# Side-chain replacements in a nanobody against ClpS

The starting design is a 121-residue nanobody modelled with all three binding loops against a mostly helical surface of its target, the ATP-dependent Clp protease adapter protein ClpS from Actinomycetes.

Target sequence: MTQPTSSPAPSEEQTSAPSWRTVVHDDPINLMSYVAWVFESYFGFDAMTANRLMMEVHTRGRAVVSSGSREAMETDVQAMHTYGLLATIEGDS

Starting design: QVQLVESGGGMVQPGGSLRLSCAASGFPVSIFTMSWVRRAPGKGPEWVSTIGARGGSRSYADSVKGRFTISRDNAKNTLYLQMNSLKPEDTALYYCARLYFDYLTGPFEHWGQGTQVTVSS

In silico complex, binder last:
Amino acid sequence: MTQPTSSPAPSEEQTSAPSWRTVVHDDPINLMSYVAWVFESYFGFDAMTANRLMMEVHTRGRAVVSSGSREAMETDVQAMHTYGLLATIEGDS
Amino acid sequence: QVQLVESGGGMVQPGGSLRLSCAASGFPVSIFTMSWVRRAPGKGPEWVSTIGARGGSRSYADSVKGRFTISRDNAKNTLYLQMNSLKPEDTALYYCARLYFDYLTGPFEHWGQGTQVTVSS
């Protein structure tokens, strides 16, 4: 019987490994339904999650849509720009 | 200006292999979910395989699991379907597809013209 082996490295020490974030901002051009569709199509969210994040963008002006390494978040921001959405990267610092 | 052009079809014997290609232009295949769909003579469309955006999770219809592999080459902007252990029931016109968004009507699928695969002895 084989258990999946995760990396033993994460003792839950205080790590400052940065959690970079992709943030989508509200904009006057894109339909709310389009924004939700992009969230489903690119990130693979289910419809409920995509609509919730879209509503956060609409009602609060911004939403965090992904987090991870800087390189991965830069890729996500570029993808959002290709879809025509306003997006930025944010780091812990 | 967006185009999908399928190729690589042909006639093969049962047990044979083919690799289909879908050359995309006007968009990067790396950031869109892409699918293969097939239409056998006299039948409606049947989903075959999907590769997700970002890092590309892959999924397959039960009828093709273990025999078909979807992939893409971002440098060539091309989607592939490797088909092994082909059976007569795999005979169909194969299309690649991308989901689009129309601001008036919402999401819809766009297919290329298709490439014919015929598996017969």

Every structure and outcome here comes from computational prediction, with nothing measured in a laboratory. Residues are numbered sequentially along each chain, not by an antibody scheme.

The binder's first loop, CDR1, meets target S41, Y42, A79, T82 and Y83. CDR2 rests against target Y42 and F43 and pairs a positive charge with target D76. CDR3 covers target S33, Y34 and W37 and reaches the neighbouring N30 and L31.

## Variant 1: T to L at position 33, R to V at 54, F to L at 101

Binder T33 hydrogen-bonds to the backbone of target S41, binder R54 forms a salt bridge with target D76, and binder F101 lies against target S33, Y34 and W37. With leucine, valine and leucine in their places, the variant ranks far lower than the start. It has no reliable modelled pose, and any of the three replacements could be responsible.

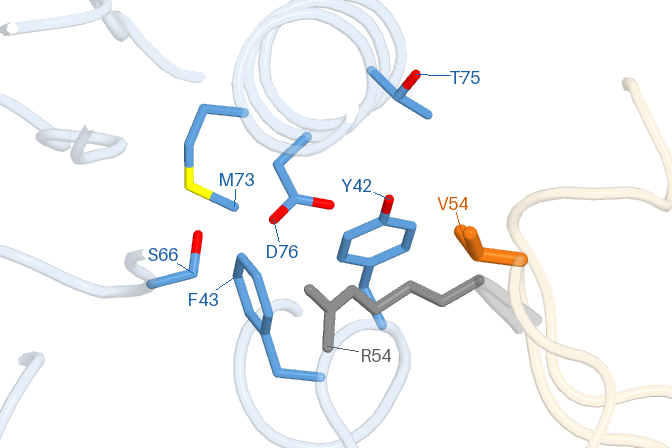
R to V at position 54 is overlaid on the earlier pose near target Y42, F43 and D76, with the old side chain gray, the new orange and the target's residues blue. Throughout, dashed lines are the polar contacts of just the one model drawn; some don't hold up in repeat predictions, and the text doesn't count them.

## Variant 2: P to L at position 107

Leucine replaces binder P107, which rests on target W37. Predicted affinity is much lower, and the new contacts are uncertain. Proline restricts the backbone, so it may shape CDR3 as well as fit the tryptophan ring.

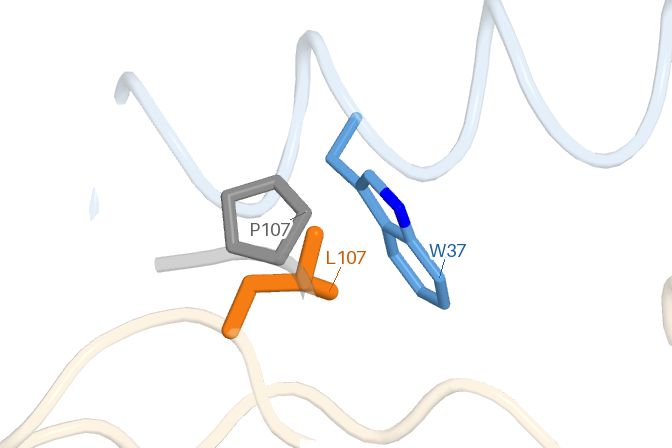
P to L at position 107 is shown beside target W37.

## Variant 3: I to Q at position 31, Y to V at 103

Binder I31 contacts target Y42, A79 and T82, while binder Y103 hydrogen-bonds to target N30 and leans on L31 and Y34. Replacing them with glutamine and valine is expected to hurt greatly. No dependable pose emerges. A polar amide may suit the first patch poorly, but the two effects cannot be separated.

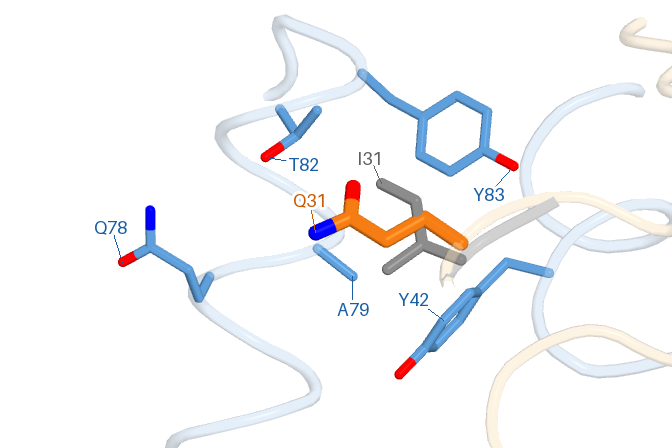
I to Q at position 31 is overlaid on the earlier pose near target A79, T82 and Y83.

## Variant 4: L to V at position 99, F to L at 101, Y to N at 103

Binder L99, F101 and Y103, which together cover target W37, Y34 and their neighbours, all become smaller. The result is a far poorer predicted binder, with no clear placement. CDR3 may lose too much packing surface at once.

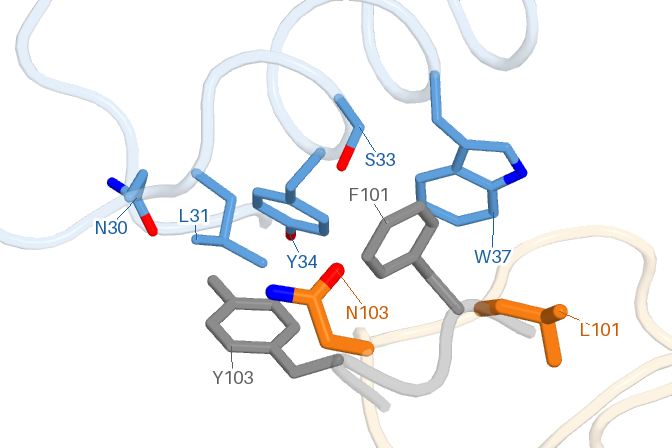
F to L at position 101 and Y to N at 103 are overlaid on the earlier pose near target L31, Y34 and W37.

## Variant 5: R to N at position 54

Asparagine replaces binder R54, which lies along target Y42 and F43 and pairs with D76. This alone is expected to reduce affinity sharply. The pose is unresolved, but a short, neutral side chain probably sacrifices both the packing and the salt bridge.

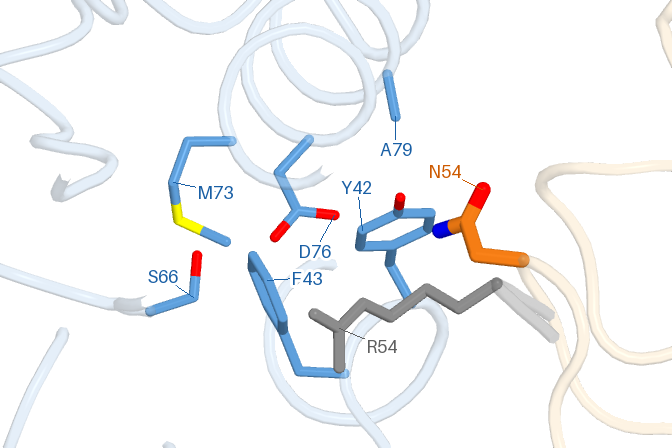
R to N at position 54 is overlaid on the earlier pose near target Y42, F43 and D76.

## Variant 6: F to M at position 32, Y to R at 100

Binder F32 sits against target Y83, whereas binder Y100 only grazes target W37. With methionine and arginine there, the variant ranks lower and cannot be placed reliably. Lost ring-to-ring packing or the added positive charge could be the cause.

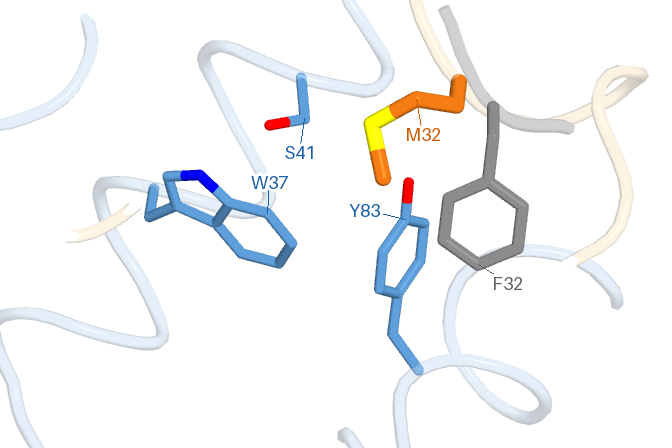
F to M at position 32 is shown with target W37, S41 and Y83.

## Variant 7: A to T at position 53

Threonine replaces binder A53, which touches target Y42. Predicted affinity is far lower. No trustworthy pose shows why, but a space that fits a methyl group may be too tight for a branched side chain.

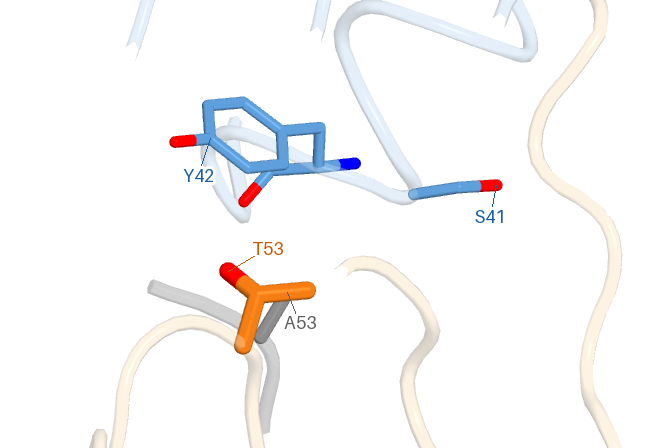
A to T at position 53 is overlaid on the earlier pose near target S41 and Y42.

## Variant 8: A to L at position 53, R to Y at 54

Binder A53 and R54, both in contact with target Y42, become leucine and tyrosine. The pair is expected to hurt severely and leaves the binding geometry uncertain. Crowding at position 53 and loss of charge at 54 would both fit the earlier single replacements.

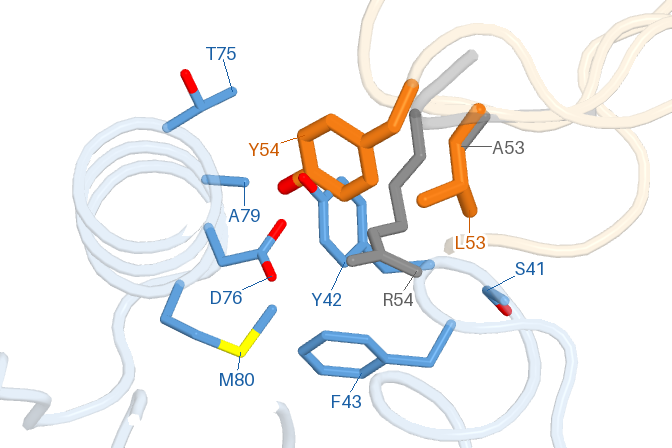
A to L at position 53 and R to Y at 54 are overlaid on the earlier pose near target Y42, F43 and D76.

## Variant 9: R to I at position 54

Isoleucine replaces binder R54, the partner of target D76. This variant ranks much lower, without a credible pose. Since polar asparagine and nonpolar isoleucine both fare badly, arginine's reach and charge probably matter.

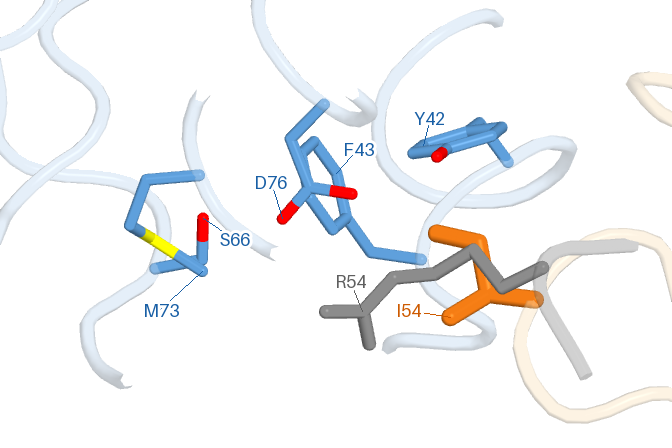
R to I at position 54 is overlaid on the earlier pose near target Y42, F43 and D76.

## Variant 10: F to R at position 101

Arginine replaces binder F101, whose ring lies against target S33, Y34 and W37. The change is expected to reduce affinity greatly. Its contacts cannot be assigned, but a flexible, charged side chain is probably a poor match for this aromatic patch.

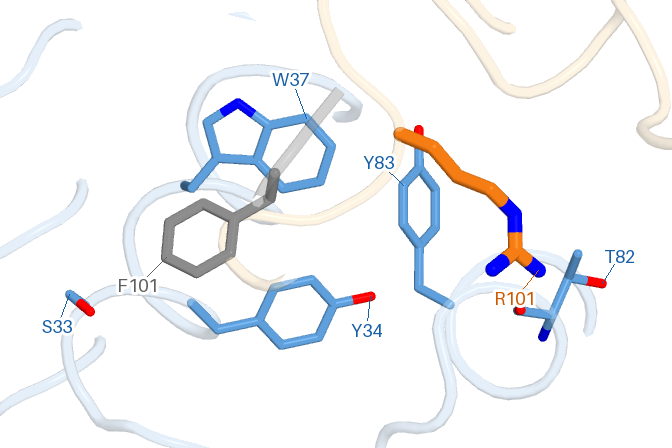
F to R at position 101 is overlaid on the earlier pose near target S33, Y34 and W37.

## Variant 11: I to V at position 31, L to M at 99

Valine replaces binder I31, which contacts target Y42, A79 and T82, and methionine replaces binder L99, which rests on target W37. Predicted affinity is higher, and both replacements are carried forward in the best design so far.

Binder V31 trades packing against target Y42 for Y83 and keeps the backbone hydrogen bond to Y83. Binder F32 gains contact with target T82, while binder M99 only brushes target W37. The smaller valine may let CDR1 settle better against the helix, though neither replacement is tested alone.

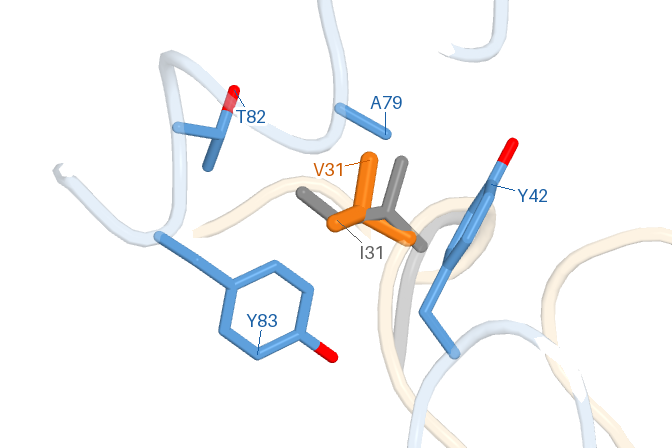
I to V at position 31 is shown with target Y42, A79, T82 and Y83.

## Variant 12: M to L at position 99, F to Y at 101

Binder M99, at the fringe of target W37, returns to leucine, and binder F101, on target S33, Y34 and W37, gains a hydroxyl. The variant ranks lower than the best design so far.

Binder L99 regains its packing against target W37, and binder Y101 keeps the ring's contacts while adding a hydrogen bond to target S33. These contacts do not explain the decline: extra interactions need not make a better design.

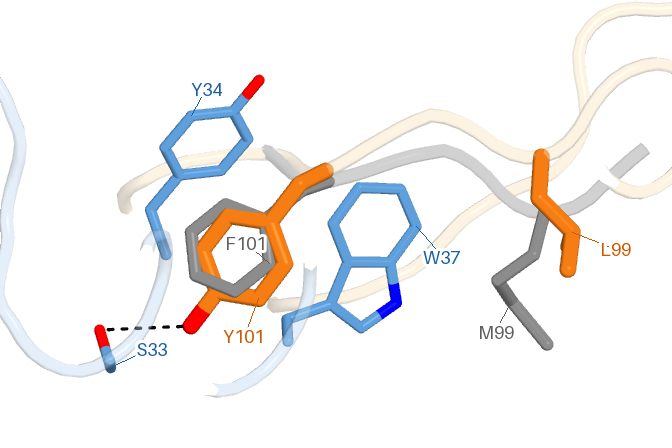
M to L at position 99 and F to Y at 101 are shown with target S33, Y34 and W37.

## Variant 13: S to V at position 30, Y to L at 103

Binder S30 skims target Y42, and binder Y103 meets target N30, L31 and Y34. Valine and leucine in their places make a much poorer predicted binder, with no settled pose. Branching at position 30 might disturb CDR1, or leucine might suit the partly polar site around 103 poorly.

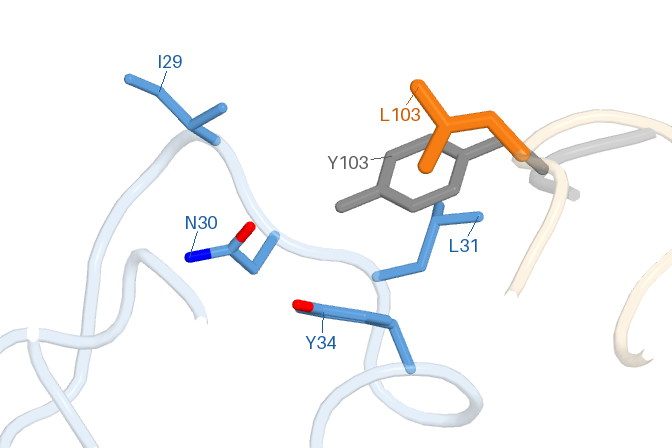
Y to L at position 103 is shown with target N30, L31 and Y34.

## Variant 14: S to G at position 30, T to A at 33

Glycine replaces binder S30, lightly touching target Y42, and alanine replaces binder T33, hydrogen-bonded to target S41. Predicted affinity is far lower, and the placement is doubtful. Trimming both side chains may leave CDR1 too flexible or too loosely packed.

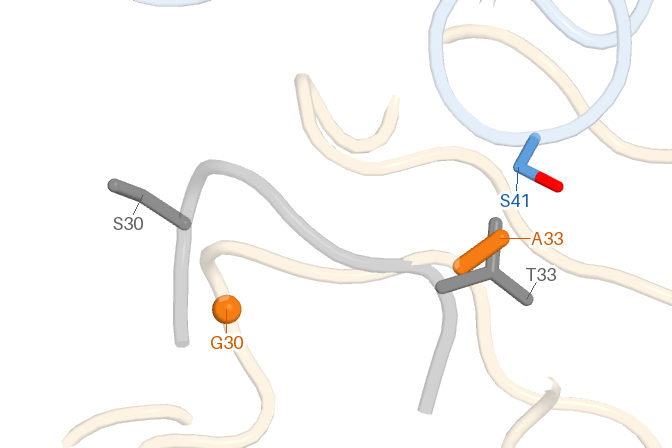
S to G at position 30 and T to A at 33 are shown with target S41.

## Variant 15: G to N at position 55, Y to D at 100, Y to D at 103

Binder G55 has no steady target contact, binder Y100 grazes target W37, and binder Y103 engages target N30, L31 and Y34. Introducing asparagine and two aspartates is expected to enhance affinity, and all three join the best design so far.

Binder N55 and D100 make as little contact as their predecessors. Binder D103 keeps only target L31, while binder P28 now meets target T82. The contacts do not readily explain the gain, which may reflect loop shape or overall charge. Tyrosine at 103 is evidently dispensable in this combination.

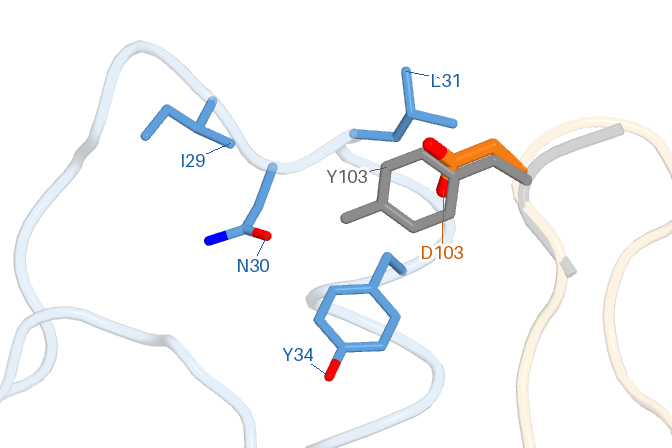
Y to D at position 103 is shown with target N30, L31 and Y34.

## Variant 16: T to P at position 33

Proline replaces binder T33, which hydrogen-bonds to the backbone of target S41. The replacement is expected to help and is carried forward. Binder P33 loses that bond and instead rests against target S41. Its ring may hold CDR1 in a suitable shape, with rigidity and packing outweighing the lost bond.

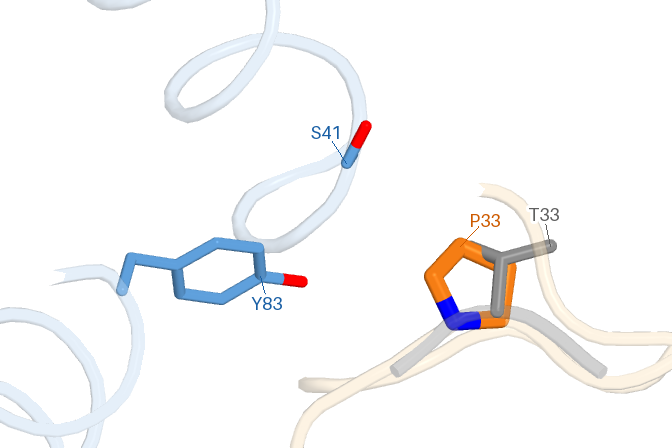
T to P at position 33 is shown with target S41 and Y83.

## Variant 17: V to Q at position 31, P to M at 33, F to Y at 101

Binder V31 contacts target A79, T82 and Y83, binder P33 meets target S41, and binder F101 covers target S33, Y34 and W37. With glutamine, methionine and tyrosine, the variant ranks far below the best design so far and lacks a reliable pose. Losing the helpful proline probably contributes, and both other replacements also appear in earlier, poorer combinations.

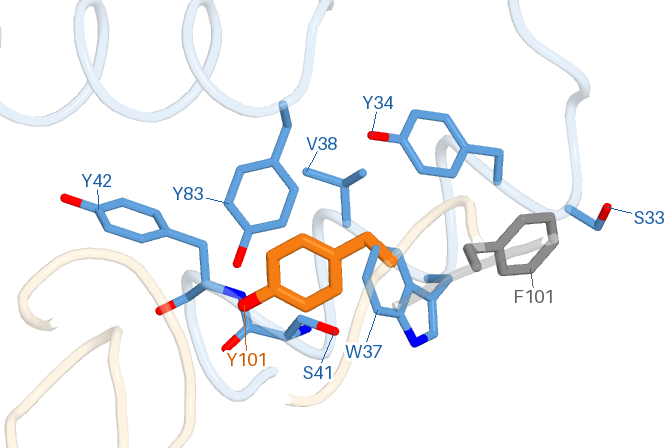
F to Y at position 101 is overlaid on the earlier pose near target S33, Y34 and W37.

## The final design and what the target favors

Variant 16 is the best overall, with a confidently modelled interface and much higher predicted affinity than the start.

Final design: QVQLVESGGGMVQPGGSLRLSCAASGFPVSVFPMSWVRRAPGKGPEWVSTIGARNGSRSYADSVKGRFTISRDNAKNTLYLQMNSLKPEDTALYYCARMDFDDLTGPFEHWGQGTQVTVSS

It differs from the start in carrying V31, P33, N55, M99, D100 and D103.

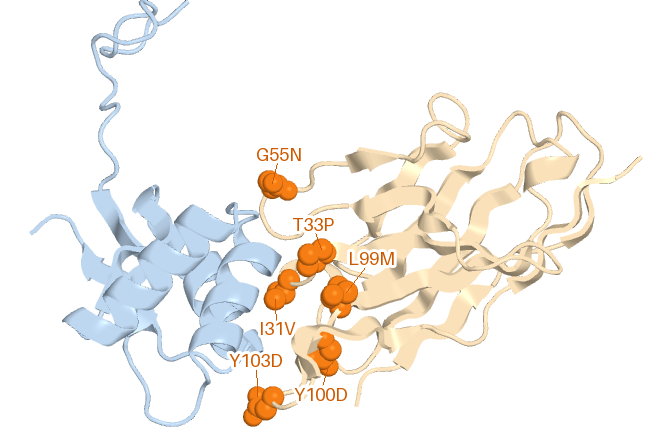
The final complex shows the target in pale blue and the binder in pale orange, with side chains that differ from the start as orange spheres.

The predictions favor a compact, nonpolar CDR1, with binder V31 and F32 against target T82 and Y83, and a rigid binder P33 against target S41. In CDR2 they favor a small A53 beside target Y42, and the binder's long, positive R54 lying across target Y42 and F43 to reach D76. In CDR3 they favor the rings of F101 and P107 against target W37.

Binder positions 55, 99, 100 and 103 accept some change, though their retained replacements are supported only in combination. The predictions weigh most clearly against added bulk at binder position 53, a shorter neutral residue at 54, positive charge at 101 and exchanging proline for leucine at 107.